Mutants of a nanobody against ribosomal protein bS20

The nanobody covers a helical, strongly basic face of its target, small ribosomal subunit protein bS20 from an unclassified Elusimicrobiota bacterium. Lysines and arginines line this face, with a greasy patch of phenylalanine, isoleucine and valine among them. In bacteria, bS20 binds 16S ribosomal RNA, which fits so basic a surface. All structures and effects described here are computed by a structure prediction model, and none has been confirmed by experiment.

Target sequence: MAKLKTGRHTGSLKQARKSKRQQKFNRNVKFNIRVAIKTLRKAVTDKNTEAIKKALSEAVSKIDKAAKHNIFHPNASNRKKSQMMRLASGASK
Starting nanobody sequence: QVQLQESGGGLVQPGGSLTLSCAASGYDPRVDMMGWFRQAPGKENEGVAAIDTRDGDTTYADSVKGRFTISRDNAKDTVYLRMNSLKPEDTAIYYCASFLDDDNLNPEYDYWGQGTQVTVSS

The two are predicted to dock like this:
């Protein structure tokens, strides 16, 4: 009995397609978060207050989406949001 | 430490084609994804295309699917974005990025370039 291959054996093609779609979804969500974080860092470097506010809001929103979809542990999401908020407020004078 | 340098941007007419290149100098074996994102005037950054560095699997934004192709030359650590059937909406600064396999999304290891301008206009 190939229990290590159970998901592969019982409907393995269907499970493989579902797993691939979930992997692509997760990969896209993580990619968009990393893009949003880069946007915030660039806005902070440029000292552009309006861009900082917008980028922070977008980063928080995308991080929350990842937590909602169980892509990130809630604790990791909360830490990352706090980090983004500190980065944004440290740039304010 | 990885440094990324984009090239290949420019002015092109609607319906035209352009290929962007992203050369990596330095090396980090933990990089699991390379991709392109863009920023159009007045718009948020948008992820465009990404390629998994281990299995070569690709992901595209719906807005570019079927028109853009991401590819990678593993020997040169170079990523390409082949853009066909360009539209005015594709006008943006295009940035190359690489990412580590780190579920914590540690920004210390996110690498990105300076950007290259693509303008699609008659």
């Amino acid at each position: 009995m190939a229990k290590l291959k159970t998901g592969r054996h019982t409907g393995s093609l269907k499970q493989a397609r579902k797993s691939k779609r979930q992997q692509k979804f997760n990969r896209n969500v993580k990619f968009n978060i990393r893009v949003a974080i880069k946007t915030l860092r660039k806005a902070v470097t440029d000292k552009n207050t309006e861009a900082i506010k917008k980028a922070l809001s977008e980063a928080v929103s995308k991080i929350d989406k990842a937590a909602k979809h169980n892509i990130f542990h809630p604790n990791a999401s909360n830490r990352k949001k706090s980090q983004m908020m500190r980065l944004a407020s440290g740039a304010s004078k | 430490q990885v440094q990324l340098q984009e090239s290949g941007g420019g002015l092109v007419q609607p319906g035209g084609s352009l290929t962007l290149s992203c050369a990596a100098s330095g090396y980090d074996p933990r990089v699991d994804m390379m991709g392109w994102f863009r920023q159009a005037p007045g718009k948020e950054n948008e992820g465009v295309a990404a390629i998994d560095t281990r299995d070569g699997d690709t992901t595209y934004a719906d807005s570019v699917k079927g028109r853009f192709t991401i590819s990678r030359d593993n020997a040169k650590d170079t990523v390409y974005l082949r853009m066909n059937s360009l539209k005015p909406e594709d006008t943006a600064i295009y940035y190359c990025a690489s990412f580590l396999d780190d579920d914590n999304l540690n920004p210390e290891y996110d690498y990105w370039g300076q950007g290259t301008q693509v303008t699609v206009s008659s």

Residues are numbered sequentially along each chain, not by an antibody scheme. In the starting model, the binder's second CDR loop places Asp52 and Asp57 against target Lys24 and Arg27, while Asp32 in the first loop pairs with target Arg34. In the third loop, Phe99 rests on target Phe31 and Arg34, and the backbone of Leu100 hydrogen-bonds to Arg34. Framework residues Phe37, Asn45 and Trp112 cover target Val35, Thr39 and Lys38. Framework Glu44 lies near target Glu58, an unfavorable pairing of like charges. This starting design is the first running best.

The first mutant carries D57W, in the second CDR loop. Asp57 forms salt bridges with target Lys24 and Arg27. Relative to the running best, D57W seems to disfavor complex formation with the target, by a plain margin in the prediction, so the starting design stands. The model finds no reliable placement for the mutant, so no new contacts can be read. A likely reason is the loss of a negative charge facing two basic residues, which an uncharged indole cannot replace.

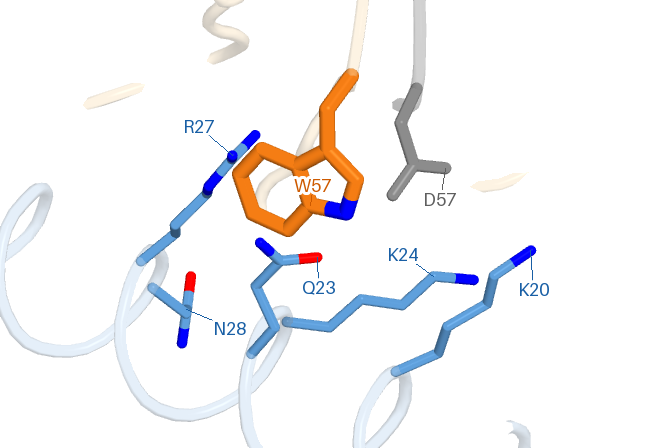
Close-up of D57W with target residues Lys20, Gln23, Lys24, Arg27 and Asn28; the old side chain is gray, the new one orange and the target's residues blue. In every panel, a dashed line is a polar contact in that particular model; the text counts only contacts that most of the models share.

The next mutant joins two neighboring replacements in the third loop, F99E + L100Q. Phe99 packs against target Phe31 and Arg34; Leu100 reaches Arg34 through its backbone. In terms of predicted binding, the pair is a large step backward from the running best, which is kept. The complex again has no dependable pose. Glutamate could in principle attract Arg34, but it gives up the aromatic surface that lies on Phe31, which may matter more. The share of L100Q cannot be separated.

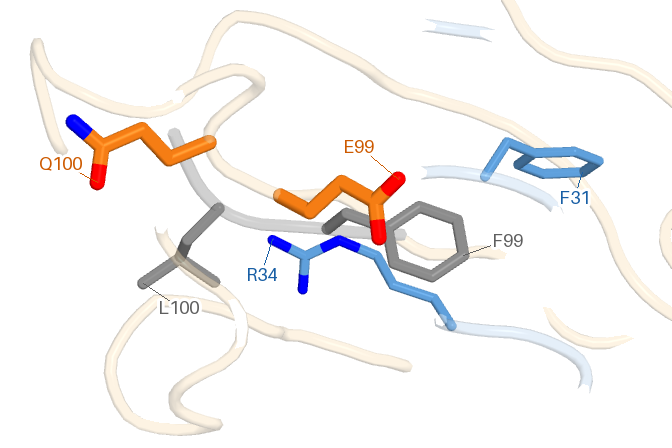
Close-up of F99E and L100Q with target residues Phe31 and Arg34.

It is D32E that is evaluated next, a replacement in the first loop at the residue that pairs with target Arg34. The resulting nanobody is predicted to be a plainly looser binder of the target than the running best, and it is set aside. Glu32 keeps the salt bridge to Arg34, while framework Glu44 loses its packing on target Glu58. The contacts explain little; the longer side chain may simply fit less well here.

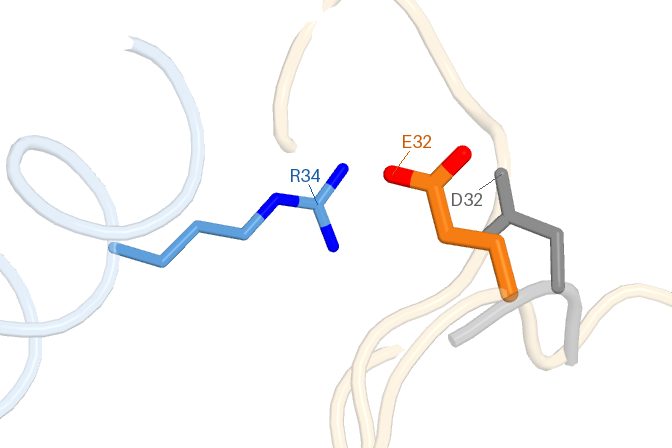
Close-up of D32E with target residue Arg34.

The mutant L100V trims a third-loop side chain whose residue holds target Arg34 by a backbone hydrogen bond. The verdict is neutral for predicted binding, and the running best is unchanged. Val100 makes the same backbone bond. Elsewhere, binder Glu44 gains a salt bridge to target Lys62 and Asp101 one to Arg27, but Asp32 loses its bond to Arg34, Met33 leaves Phe31, and binder Arg54 comes near the like-charged Arg27. Since the residue's listed contact comes from the backbone, a change between two hydrophobic side chains may matter little.

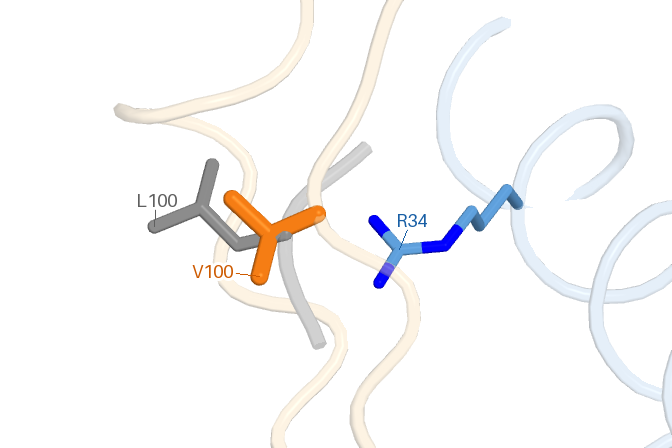
Close-up of L100V with target residue Arg34.

Two second-loop replacements follow together, D52E + T59S. Asp52 forms a salt bridge with target Arg27 and packs on it; Thr59 packs on target Asn28. The mutant is predicted to bind the target less strongly than the running best, a plain loss, and is not carried forward. Glu52 preserves both contacts with Arg27, but Ser59 has no steady partner. The backbone bond from Thr58 to Lys24 also disappears, along with contacts from Asp32 and Ala50, while Asn104 gains a backbone bond to Lys80. Serine's smaller side chain may contribute, though the pair leaves the cause shared.

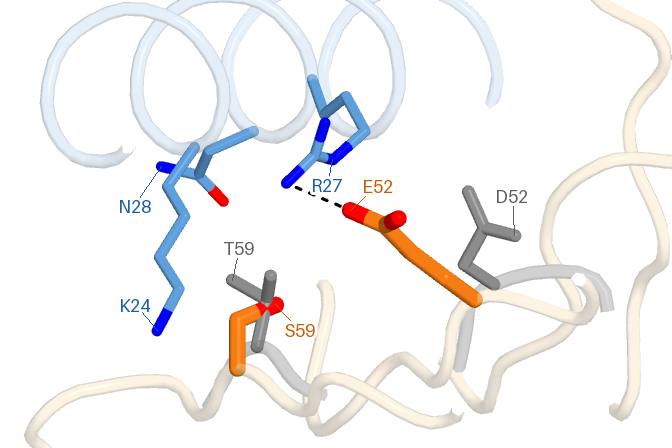
Close-up of D52E and T59S with target residues Lys24, Arg27 and Asn28.

The mutant D32N returns to the first loop and removes the charge that pairs with target Arg34. With D32N included, the nanobody is expected to outbind the running best by a plain margin, and it becomes the new running best. Asn32 itself has no steady contact. Instead, binder Glu44 now bridges to target Lys62 and Asp101 to Arg27, although Met33 leaves Phe31. The local salt bridge thus seems dispensable, and a neutral side chain of nearly the same size as aspartate may suit the spot.

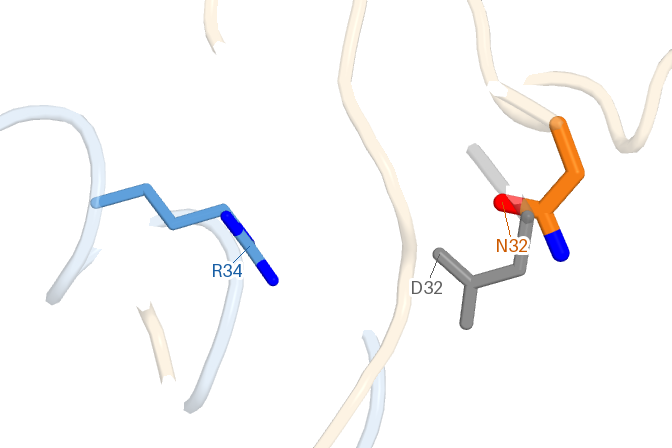
Close-up of D32N with target residue Arg34.

On this new background comes D57A + D101Y. Asp57 now pairs with target Lys20 and Lys24, and third-loop Asp101 pairs with Arg27 and Lys30. Relative to the running best, the double replacement seems to strongly disfavor complex formation in the prediction, and it is dropped. No trustworthy arrangement remains to inspect. Two negative charges are removed from a basic surface at once, which is a plausible cause, but the two losses cannot be weighed separately.

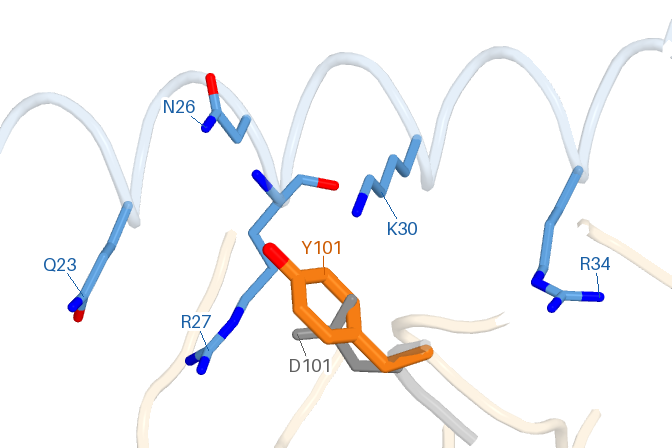
Close-up of D101Y with target residues Gln23, Asn26, Arg27, Lys30 and Arg34.

The following mutant combines T59Q, in the second loop, with L105S, in the third. Thr59 packs on target Lys24; Leu105 sits among target Lys30, Ile33, Arg34 and Phe72. In terms of predicted binding, this pair is a large step backward from the running best, which stays in place. The model gives no firm pose. Serine is small and polar where leucine covers greasy surface, a likely handicap, while the part played by Gln59 stays unknown.

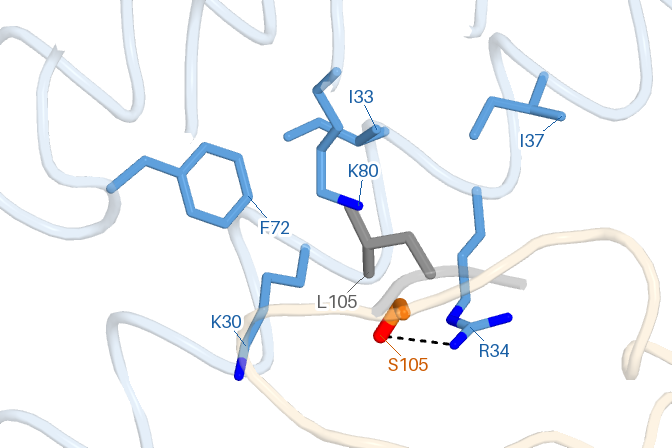
Close-up of L105S with target residues Lys30, Ile33, Arg34, Ile37, Phe72 and Lys80.

It is F99Y + L100N that is evaluated next. Phe99 packs on target Phe31 and Arg34, and Leu100 offers its backbone to Arg34. The resulting nanobody is predicted to be a much tighter binder of the target than the running best, and both replacements are carried forward. Tyr99 and Asn100 repeat the old contacts. Binder Thr59 and Tyr60 gain hydrogen bonds to target Asn28, whereas Asp102 and Asp103 lose salt bridges to Arg34 and Lys30. Tyrosine keeps the aromatic ring and adds a polar hydroxyl, which may suit a site shared by Phe31 and Arg34; the pair does not show which replacement matters.

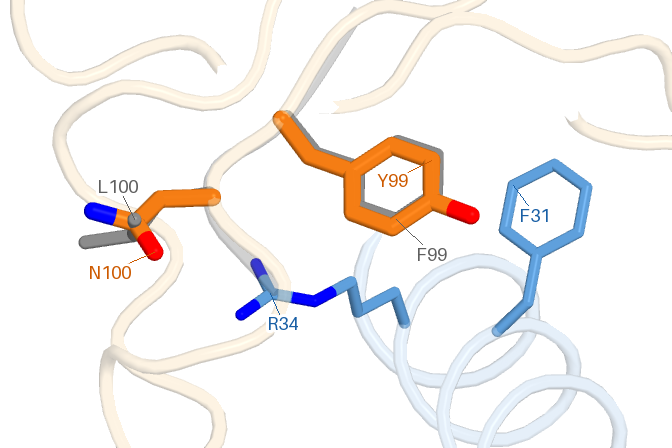
Close-up of F99Y and L100N with target residues Phe31 and Arg34.

The mutant Y99F + L105F restores phenylalanine at 99 and enlarges the side chain at 105. Tyr99 lies on target Phe31 and Arg34; Leu105 packs on Lys30, Ile33, Arg34 and Phe72, with a backbone hydrogen bond to Lys80. The verdict is strongly destabilizing for predicted binding, and the running best remains. Phe99 keeps its contacts, and Phe105 adds Ile37 and Lys80 to its packing. The bonds from Thr59 and Tyr60 to Asn28 vanish, however. Losing the tyrosine hydroxyl is one candidate cause, but the pair does not isolate it.

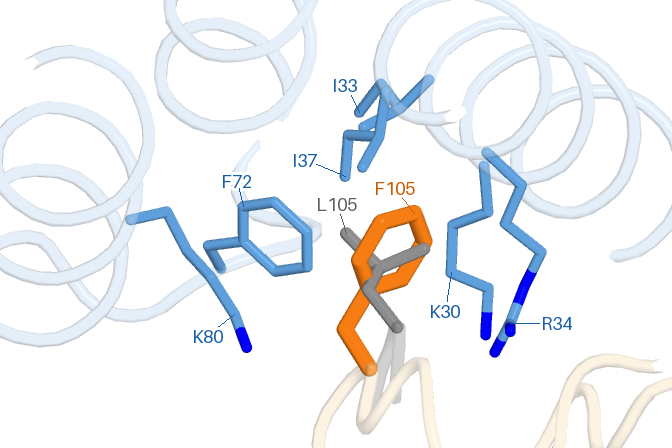
Close-up of L105F with target residues Lys30, Ile33, Arg34, Ile37, Phe72 and Lys80.

L105F appears again, now with V31P in the first loop and with Tyr99 intact. Val31 has no steady target contact, while Leu105 fills the same greasy pocket as before. This mutant is predicted to bind more strongly than the running best, by a plain margin, and both replacements are kept. Phe105 packs on target Ile37 and Lys80 as well as the earlier residues, and binder Pro107 also reaches Ile37. Pro31 still touches nothing steadily. The larger hydrophobic side chain is a reasonable source of the gain, but a contribution from proline cannot be excluded.

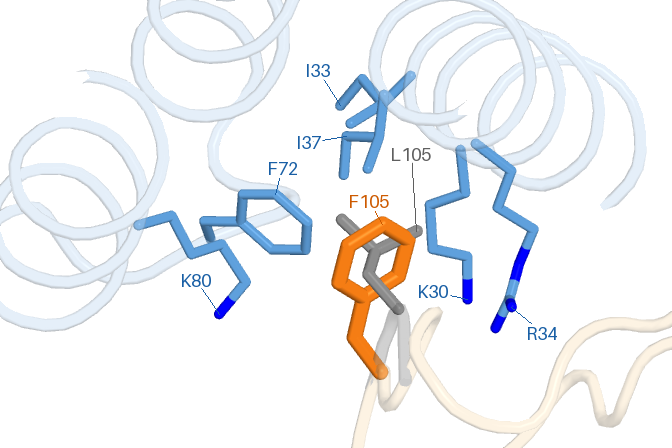
Close-up of L105F with target residues Lys30, Ile33, Arg34, Ile37, Phe72 and Lys80.

The next mutant is T58A + E108D. Thr58 bonds to target Lys24 through its backbone, and Glu108, late in the third loop, makes only slight contact with target Arg41 and Gln83. With both replacements included, the nanobody is expected to track the running best closely, and the running best is not replaced. Ala58 keeps the backbone bond, as a residue without a polar side chain still can. Asp108 forms a salt bridge with Arg41, but this brings no visible gain.

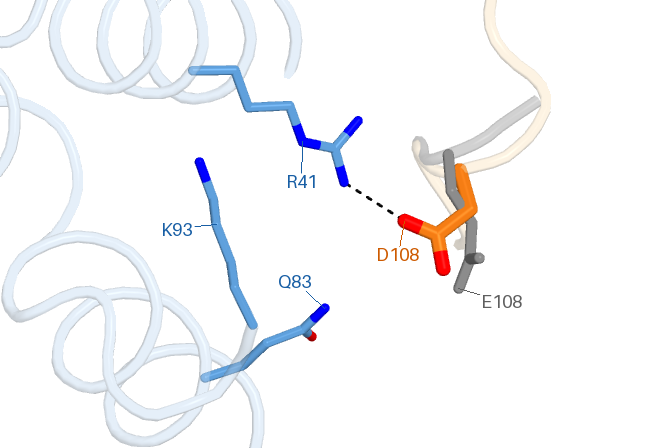
Close-up of E108D with target residues Arg41, Gln83 and Lys93.

T59G strips the side chain from a second-loop residue that packs on target Lys24 and Arg27 and hydrogen-bonds to Asn28. Relative to the running best, T59G seems to disfavor complex formation, a plain loss in the prediction, and the running best holds. Gly59 keeps only a faint touch on Asn28. With no side chain, glycine cannot supply the lost packing, which probably accounts for the result.

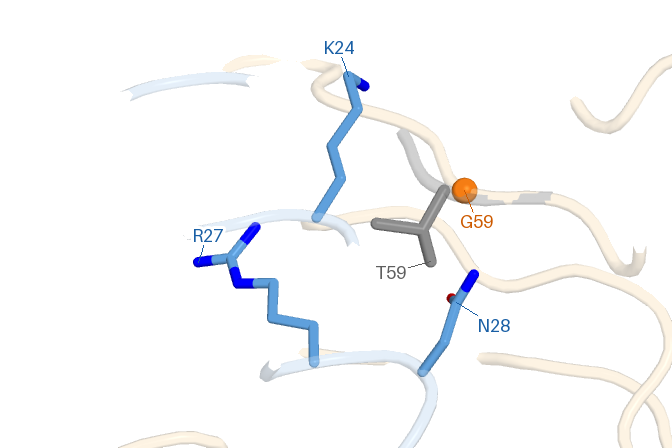
Close-up of T59G with target residues Lys24, Arg27 and Asn28.

The mutant Y99F + F105L reverts two third-loop positions. Tyr99 covers target Phe31 and Arg34, and Phe105 spans Lys30, Ile33, Arg34, Ile37, Phe72 and Lys80. In terms of predicted binding, the pair is a plain step backward from the running best, and it is rejected. Phe99 holds its contacts, but Leu105 reaches only Ile33, Arg34 and Phe72. Salt bridges from Asp102 and Asp103 to Arg34 and Lys30 return without rescuing the design. Reduced hydrophobic cover is a likely factor, with the blame shared between the two positions.

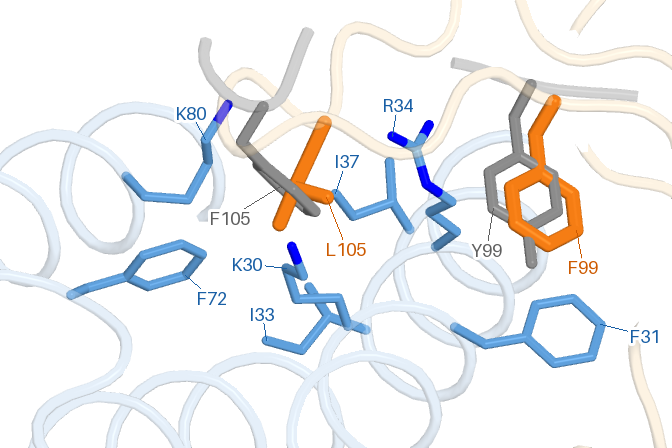
Close-up of Y99F and F105L with target residues Lys30, Phe31, Ile33, Arg34, Ile37, Phe72 and Lys80.

It is D57W + N100Q that is evaluated next. Asp57 bridges to target Lys20, Lys24 and Arg27; Asn100 bonds to Arg34 through its backbone. The resulting nanobody is predicted to be a much looser binder than the running best, which stays. Trp57 does find packing on Gln23, Lys24 and Arg27, and Gln100 keeps the backbone bond, but the backbone bonds from Thr58 and Tyr60 are lost. Packing appears to be a poor substitute for charge at 57, although N100Q may share the cost.

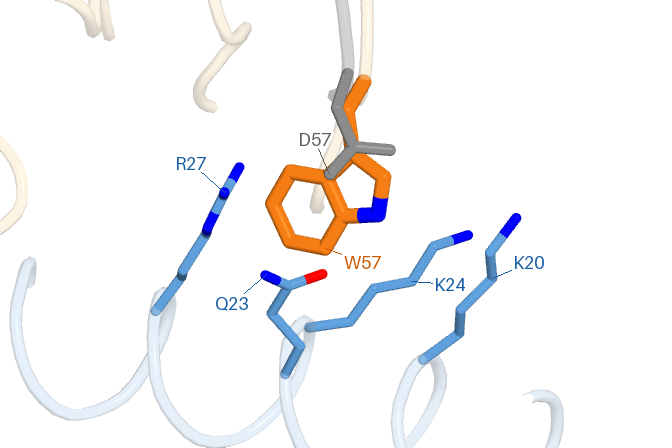
Close-up of D57W with target residues Lys20, Gln23, Lys24 and Arg27.

Y99F is then tested alone, removing only the hydroxyl from the residue that packs on target Phe31 and Arg34. The verdict is strongly destabilizing for predicted binding, and the running best is retained. Phe99 keeps both contacts, and binder Asn45 even gains packing on Val35, so the contacts do not explain the drop. The lost polar group is the natural suspect. Oddly, the same replacement costs less when joined to F105L, so the effects do not simply add.

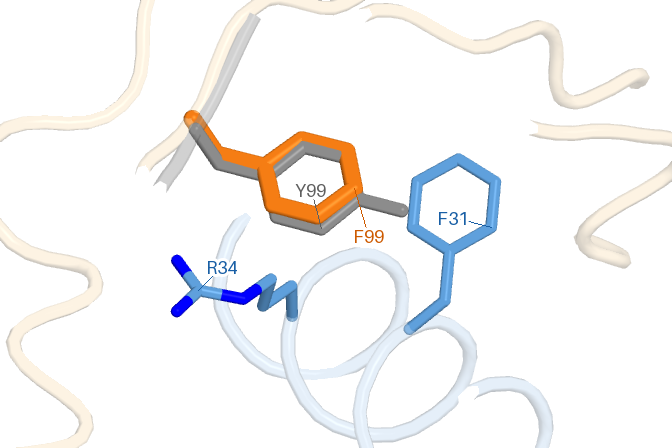
Close-up of Y99F with target residues Phe31 and Arg34.

The overall best is therefore the running best reached with V31P + L105F, which also carries D32N, F99Y and L100N. It is predicted to bind far more strongly than the starting design.

Final nanobody sequence: QVQLQESGGGLVQPGGSLTLSCAASGYDPRPNMMGWFRQAPGKENEGVAAIDTRDGDTTYADSVKGRFTISRDNAKDTVYLRMNSLKPEDTAIYYCASYNDDDNFNPEYDYWGQGTQVTVSS

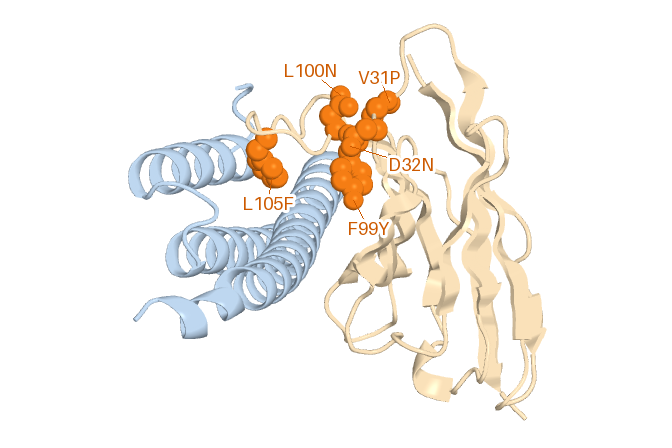
The whole final complex, with the target pale blue, the binder pale orange and the side chains that differ from the start shown as orange spheres.

Taken together, the predictions favor a binder that answers this basic face with well-placed acids and covers its greasy patch with large hydrophobic side chains. Asp57 should stay acidic opposite target Lys20, Lys24 and Arg27: tryptophan alone is worse, and both pairs that remove the acid fare far worse. Asp52 and Asp101 also meet basic residues, but their replacements are tested only in pairs. More acid is not always better, since at position 32 asparagine is favored over aspartate, and glutamate is disfavored.

Position 99 favors tyrosine on target Phe31 and Arg34; phenylalanine alone is much worse despite equal contacts. Position 100 works through its backbone and tolerates valine in place of leucine, while the value of asparagine is not isolated. Position 105 appears to want a large hydrophobic side chain near Ile33, Ile37 and Phe72, though phenylalanine's gain arrives together with V31P. Position 59 needs more than glycine, and threonine is the best choice seen. What to avoid, on this evidence, is losing the acid at 57, the hydroxyl at 99 or the side chain at 59, and, with less certainty, placing a small polar residue at 105.